User: The target is bacterial thioredoxin: MAIQFTDENVNDYIASSRPTLIDCWATWCGPCVRMSPIIDEVAAEFGDKANIGKYNVDEESDLSQQFRIMSIPTILFFKDGKLVDRLAGSQSKATLVDKLNSML

The starting minibinder is: NRRLRRRARRELAFHRERYARLERRFRREERENPDMSEETRNEYQQELWRFRLLLRNLERYLENGSEFTEESIRFIFALAERLRQ

The two are predicted to dock like this:
């Protein structure tokens, strides 16, 4: 199940030993909403191997400020507390899975 | 830093007015142009969101500036400058 990332919890996930995938979205963003089922599928596939979830940029702001997110969808990938990749725009399930597998 | 706080106050006042004008324009166009494309609507919404991000961070900086790194401060003012156009 995809995690609901917030400014209060996201840094704990980023610092964990697991890869973390953060899907930055908002309700008004059509492409973001359409990508949401893909994020859910990836979360189900990886289970406890990765922290996978969604970050609402209208309700939260710290991550957007820190990582200079100025457009959505944006997907951030973290490993060992560090940003290791970022992707702009809609992404396929295959792309997300390949990225996560390379981080295991 | 007293100079940066004065600049933040100026940017806050300036961009509050611009945000209000953009929001009014978007609402008017939604009403008058029912055929507005998803892409156009998304462009309006992203720009409005960029303003909200800027305004929230300017307000936070003025309240608790010591919580901001130099890099964060540079981002705030770069965003402010970008949204001036």
């Amino acid at each position: 199940m995809a995690i609901q990332f917030t400014d209060e919890n996201v840094n704990d996930y980023i610092a964990s030993s697991r890869p973390t995938l953060i899907d930055c979205w908002a309700t008004w963003c059509g492409p973001c909403v359409r990508m949401s089922p893909i994020i859910d599928e990836v979360a189900a596939e990886f289970g406890d191997k990765a922290n996978i979830g969604k970050y609402n940029v209208d309700e939260e702001s710290d991550l957007s400020q820190q990582f200079r997110i100025m457009s959505i969808p944006t997907i951030l990938f973290f490993k060992d507390g560090k940003l290791v990749d970022r992707l702009a725009g809609s992404q396929s399930k295959a792309t997300l899975v390949d990225k996560l597998n390379s981080m295991l | 830093n007293r100079r940066l706080r004065r600049r933040a106050r100026r940017e806050l006042a300036f961009h509050r007015e611009r945000y209000a004008r953009l929001e009014r324009r978007f609402r008017r166009e939604e009403r008058e142009n029912p055929d507005m494309s998803e892409e156009t609507r998304n462009e309006y919404q992203q720009e409005l969101w960029r303003f909200r991000l800027l305004l929230r961070n300017l307000e936070r900086y003025l309240e608790n500036g010591s919580e901001f790194t130099e890099e964060s401060i540079r981002f705030i003012f770069a965003l402010a400058e970008r949204l001036r156009q």

All structures and outcomes here are computed predictions, judged at the interface, rather than measurements.

What happens with binder substitutions R to E at position 50, R to N at 52 and F to M at 75?

Expert: R50 hydrogen-bonds to the target's M70 backbone, R52 pairs with its D58, and F75 rests against its Q65, R68 and M70. The design badly underperforms the starting baseline in silico. No reliable binding pose emerges, so contacts cannot explain why.

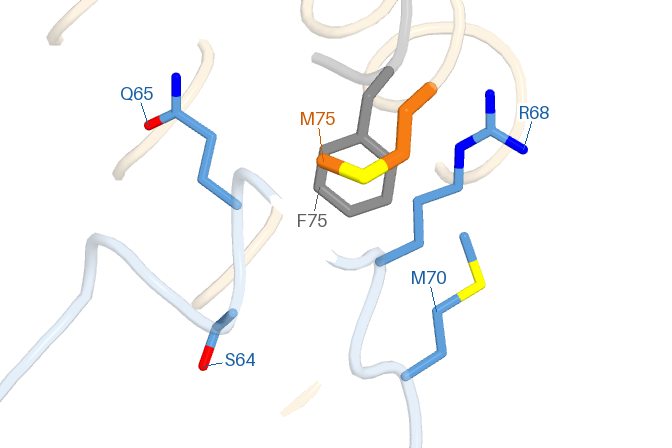
F to M at position 75 (old side chain gray, new orange), with target Q65, R68 and M70 in blue. These views use one predicted model apiece and draw its polar contacts as dashes; the text counts only contacts that most of the models share.

User: What about E to Q at position 38, W to L at 49 and E to Q at 71?

Expert: The glutamates form salt bridges with target R34 and R68. W49 touches target W28, V57 and I69 through S71, bonding to V57's backbone. Predicted binding is about unchanged, so the baseline stays. Both bridges disappear, and L49 meets target S71 and I72. New contacts elsewhere with target M70 and R68 may compensate.

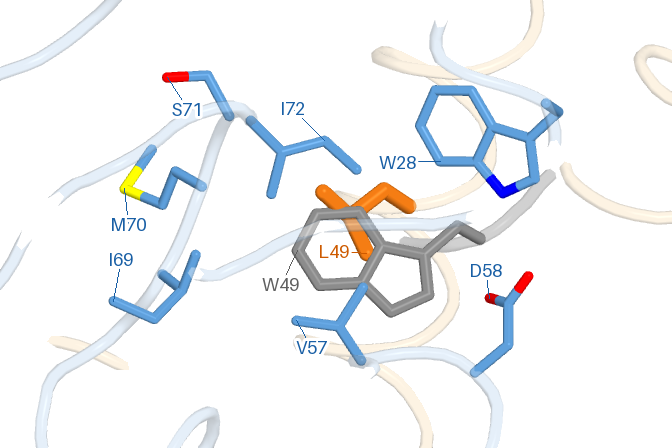
W to L at position 49, with target W28, V57, S71 and I72.

User: And N to F at position 42 with W to Y at 49?

Expert: N42 only grazes target W28 and C29, while W49 bonds to the target's V57 backbone. This pair is expected to enhance affinity and becomes the baseline. F42 covers target W28, C29 and P31. Y49 still touches target W28, V57 and M70 but bonds to the I69 backbone instead. Burying more nonpolar surface plausibly helps, though neither substitution is isolated.

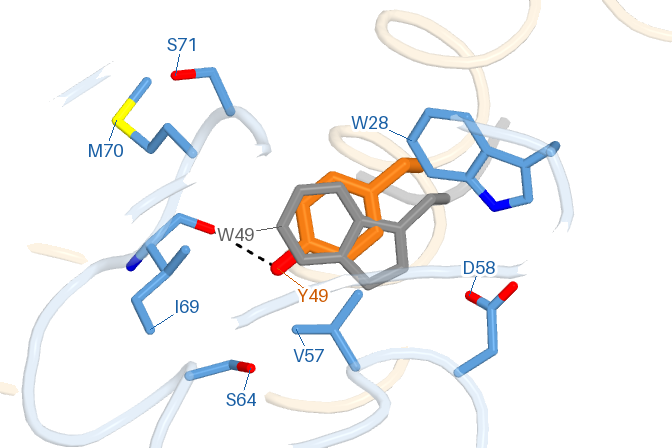
W to Y at position 49, with target W28, V57, I69 and M70.

User: How about Q to W at position 45, Q to L at 46 and F to D at 75?

Expert: Q45 touches target W28, Q46 touches target S71 and bonds to the I72 backbone, and F75 lies against target R68 and M70. The calculation disfavors this design. W45 and L46 contact target W28, and D75 pairs with target R68. Leucine's side chain cannot replace glutamine's hydrogen bond, a likely cost.

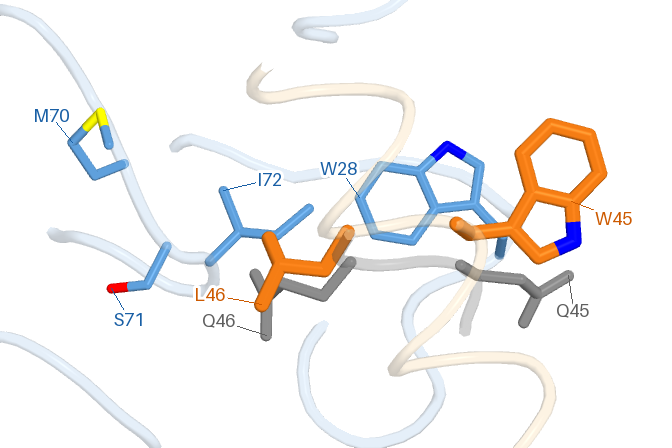
Q to W at position 45 and Q to L at 46, with target W28 and I72.

User: What of Q to W at position 46, R to T at 60 and F to Q at 68?

Expert: Q46 bonds to target I72, R60 engages target S61, D62 and Q65, and F68 touches that same Q65. The substitutions are predicted to weaken binding sharply. W46 spreads across target W28 and M70 through I72, T60 bonds only to target Q65, and Q68 disengages. Extra packing apparently cannot repay the lost polar bonds.

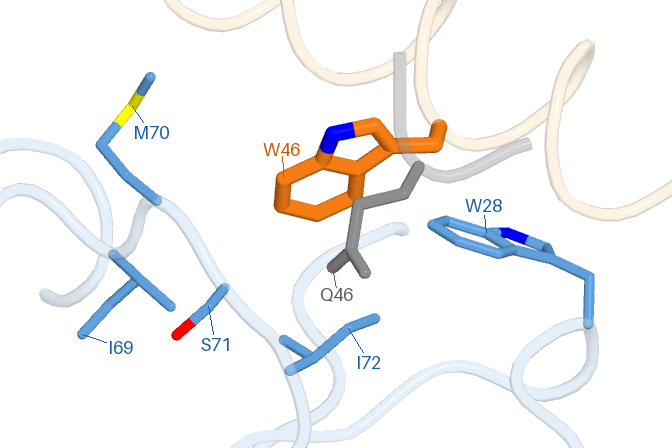
Q to W at position 46, with target W28, M70, S71 and I72.

User: And F to M at position 42, Y to F at 49 and R to A at 50?

Expert: F42 covers target W28, C29 and P31, while Y49 and R50 bond to the target backbone at I69 and M70. By the model, this design is far less likely to bind. M42 and F49 preserve the packing, but both backbone bonds vanish, which probably explains the drop.

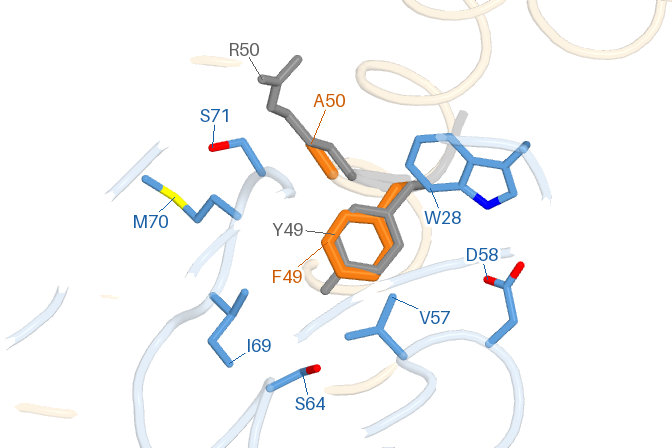
Y to F at position 49 and R to A at 50, with target I69 and M70.

User: What does Q to F at position 46 do alongside R to F at 50?

Expert: The original residues bond to the target backbone at I72 and M70. The pair is strongly disfavored by the calculation. There is no dependable pose to inspect, though phenylalanine's side chain could supply neither bond.

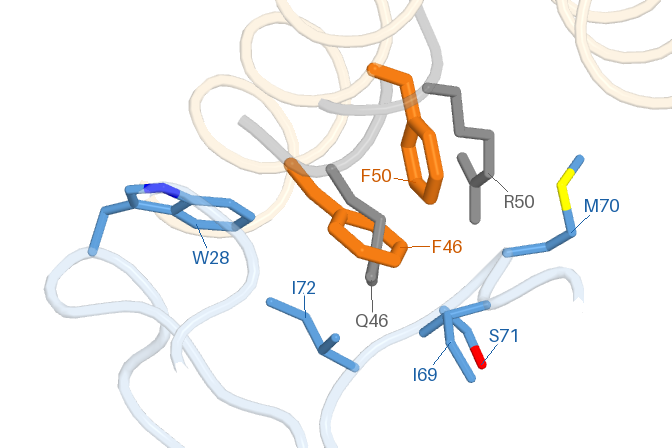
Q to F at position 46 and R to F at 50, with target M70 and I72.

User: How about Y to F at position 49, N to R at 57 and R to E at 82?

Expert: Y49 bonds to the target's I69 backbone, N57 touches its Q65, and R82 its M70. This combination is expected to reduce affinity greatly. F49 lacks the bonding hydroxyl and E82 loses contact. R57 bonds to target Q65 but brings positive charge near target R68. Any of these could contribute.

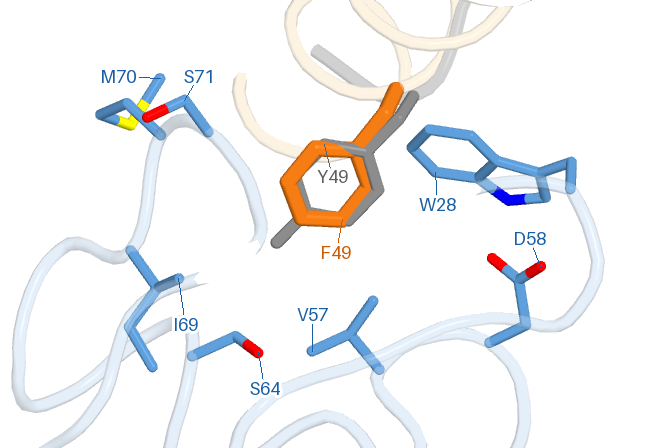
Y to F at position 49, with target W28, V57, I69 and M70.

User: And Q to V at position 46, R to T at 60 and F to Q at 75?

Expert: Q46 bonds to target I72, R60 to target S61, D62 and Q65, and F75 meets target R68 and M70. In silico, the design underperforms by a wide margin. V46 touches target W28, T60 keeps only target Q65, and Q75 makes little contact. Lost polar bonds, including binder E71's salt bridge, are the likely cause.

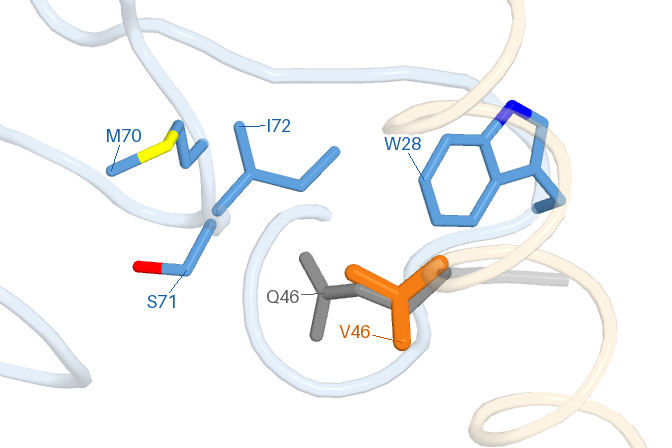
Q to V at position 46, with target W28, S71 and I72.

User: What about L to A at position 53 and F to D at 75?

Expert: L53 sits against target S64 and M70, and F75 against target R68 and M70. The calculation has no clear preference, so the baseline holds. A53 still reaches target M70, while D75 only brushes target R68. Neither large side chain seems essential, perhaps because binder L79 now meets the methionine.

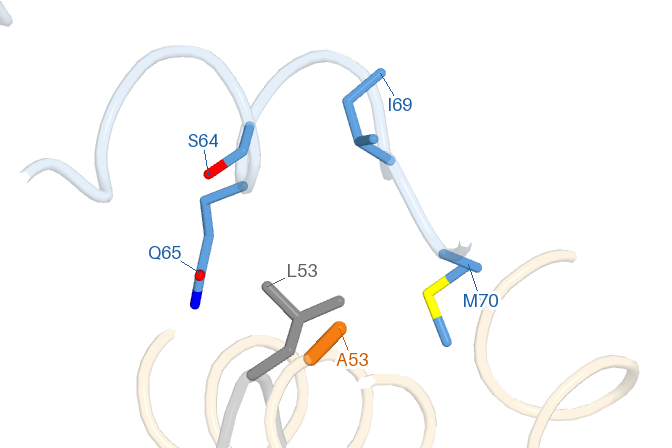
L to A at position 53, with target S64 and M70.

User: And F to L at position 42 with E to Q at 71?

Expert: F42 covers target W28, C29 and P31, and E71 pairs with target R68. Expected affinity is about level, leaving the baseline in place. L42 covers the same patch, suggesting an aromatic ring is optional. Q71 gives up the salt bridge at little apparent cost.

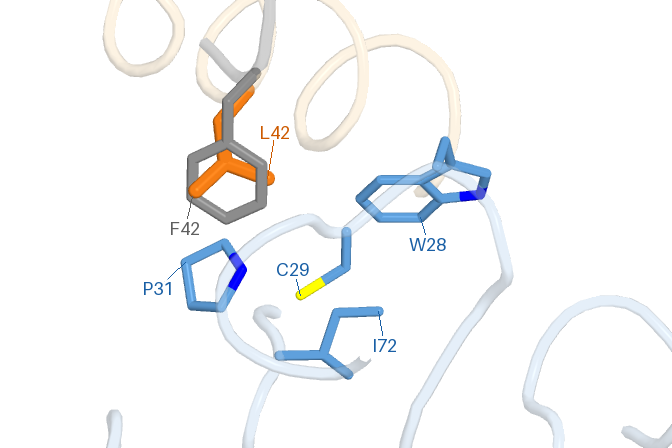
F to L at position 42, with target W28, C29 and P31.

User: What of E to W at position 38, E to Q at 71 and S to E at 72?

Expert: The glutamates pair with target R34 and R68, and S72 skims the latter. The model makes this design less likely to bind. W38 reaches target P31, Q71 touches target R68, and E72 hardly engages. Losing both bridges was tolerated earlier, so the contacts offer no clear explanation.

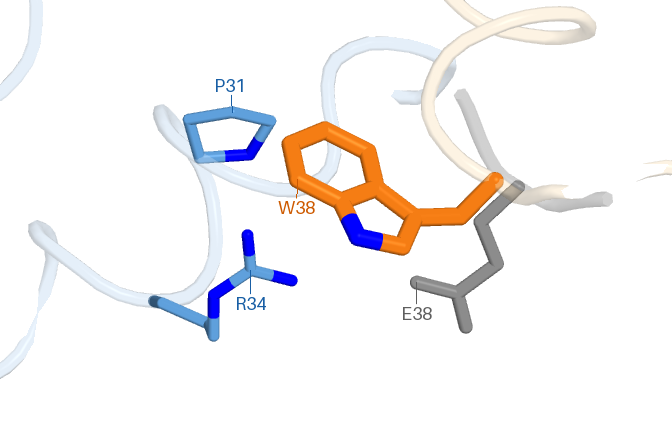
E to W at position 38, with target P31 and R34.

User: How about Q to K at position 45, E to D at 67 and F to E at 75?

Expert: Q45 touches target W28, E67 has no stable partner, and F75 meets target R68 and M70. Binding is predicted to weaken considerably. K45 keeps its neighbor, D67 stays free, and E75 loses most contact. Since aspartate at 75 was tolerated in one design, the size of this loss is unexplained.

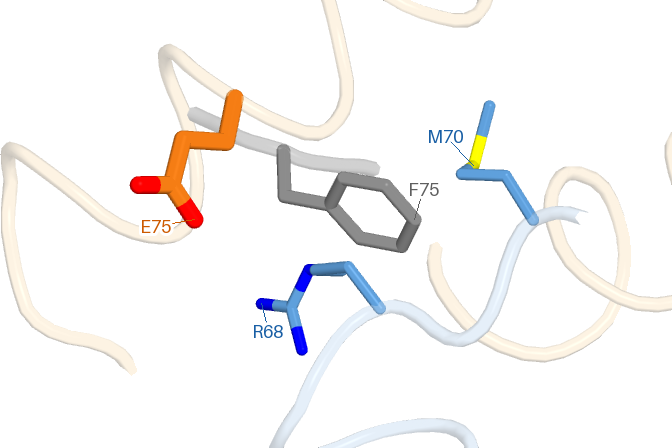
F to E at position 75, with target R68 and M70.

User: And R to Q at position 50 with L to R at 53?

Expert: R50 bonds to the target's M70 backbone, and L53 touches its S64 and M70. The calculation heavily disfavors the pair. Both replacements keep those contacts, but binder R56, N57 and R82 lose packing. A long, charged residue at 53 may disturb the fit, or R50 may supply more than a hydrogen bond.

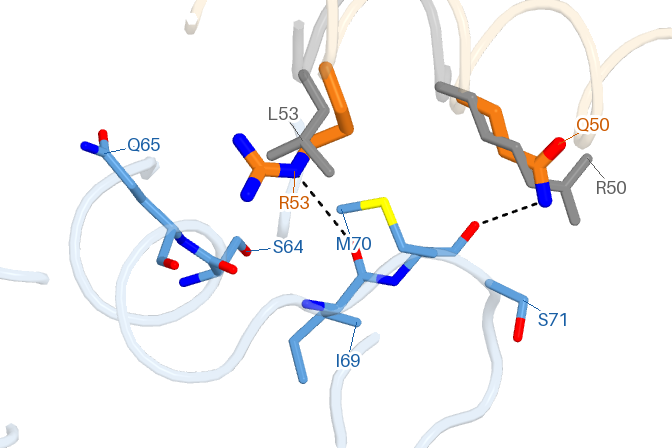
R to Q at position 50 and L to R at 53, with target S64 and M70.

User: What about R to K at position 56, N to Q at 57 and S to D at 72?

Expert: R56 touches target S61, N57 touches target Q65, and S72 skims target R68. This design outperforms the baseline in silico and replaces it. K56 spans target S61 and Q65, Q57 forms backbone-mediated hydrogen bonds with that Q65, and D72 pairs with target R68. The added polar bonds probably help, though the credit cannot be divided.

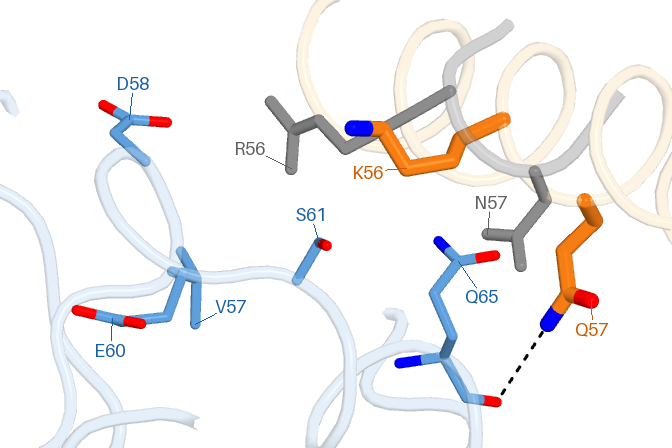
R to K at position 56 and N to Q at 57, with target S61 and Q65.

User: And Y to W at position 49 with R to N at 60?

Expert: Y49 bonds to the target's I69 backbone, and R60 to its S61 and D62. The pair is expected to reduce affinity relative to the new baseline. W49 packs broadly and bonds to the target's V57 backbone, while N60 loses contact. The missing salt bridge may matter, as may binder F42 slipping off target P31.

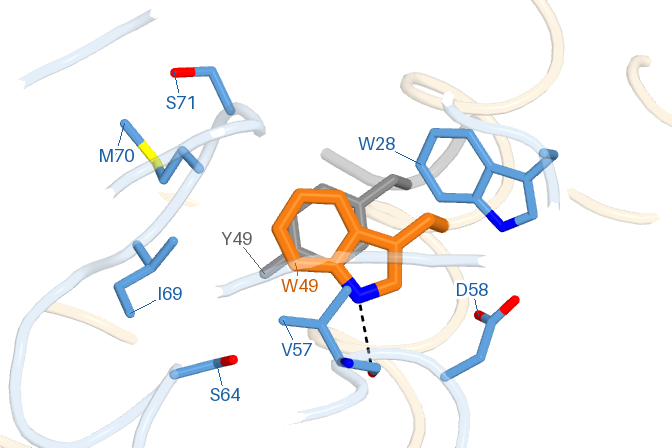
Y to W at position 49, with target W28, V57 and I69.

User: How about K to H at position 56 and D to T at 72?

Expert: K56 touches target S61 and Q65, and D72 pairs with target R68. This design underperforms in silico. H56 hydrogen-bonds to target Q65 and T72 to target R68, but these seem poor compensation for losing the salt bridge and binder Q57's hydrogen bonds.

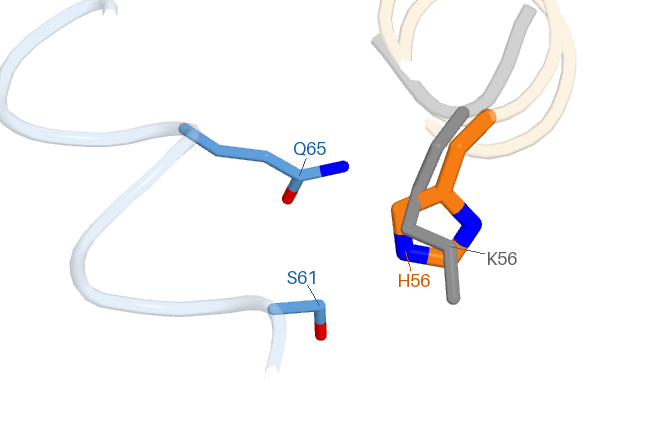
K to H at position 56, with target S61 and Q65.

User: And L to G at position 48 with R to K at 60?

Expert: L48 makes no lasting target contact, while R60 bonds to target S61 and D62. These substitutions are predicted to weaken binding. K60 keeps the salt bridge but trades target S61 for Q65. G48 also makes no lasting contact, though glycine may destabilize the helix carrying most of the interface.

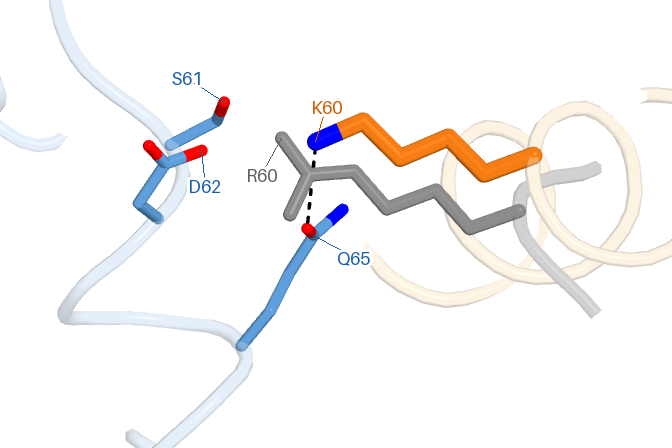
R to K at position 60, with target S61, D62 and Q65.

User: Which design comes out best, and what does this target want?

Expert: The best carries F42, Y49, K56, Q57 and D72, and far outperforms the start in silico: NRRLRRRARRELAFHRERYARLERRFRREERENPDMSEETRFEYQQELYRFRLLLKQLERYLENGSEFTEEDIRFIFALAERLRQ

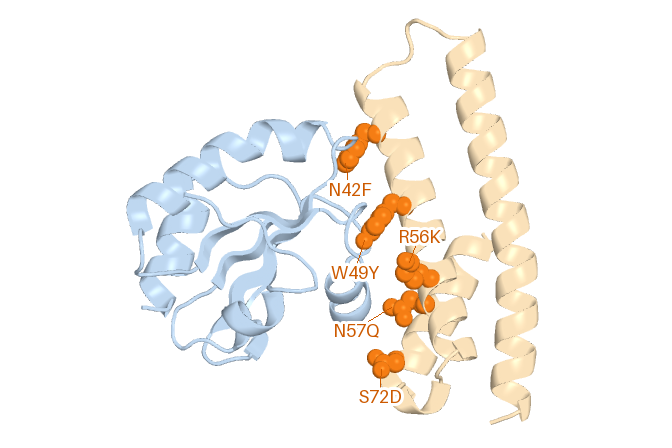
The final complex, with the target pale blue, the binder pale orange and substituted side chains as orange spheres.

The predictions favor a binder whose second helix combines nonpolar packing with hydrogen bonds to the target's loop backbone. Position 42 suits a hydrophobic residue, phenylalanine or leucine, over target W28, C29 and P31. Binder Q46, Y49 and R50 offer an amide, a hydroxyl and a guanidinium to the target backbone at I72, I69 and M70, respectively.

Further along, the favored design places K56 and Q57 against target Q65 and matches charges: R52 with target D58, R60 with target D62, and D72 with target R68. Binder E71 and F75 appear more negotiable.

The predictions disfavor trading the hydrogen-bonding groups at 46, 49 and 50 for nonpolar ones in this design, replacing R60, placing arginine at 53 or 57, and putting glycine at 48. Because every design changes several residues, each of these preferences remains an inference.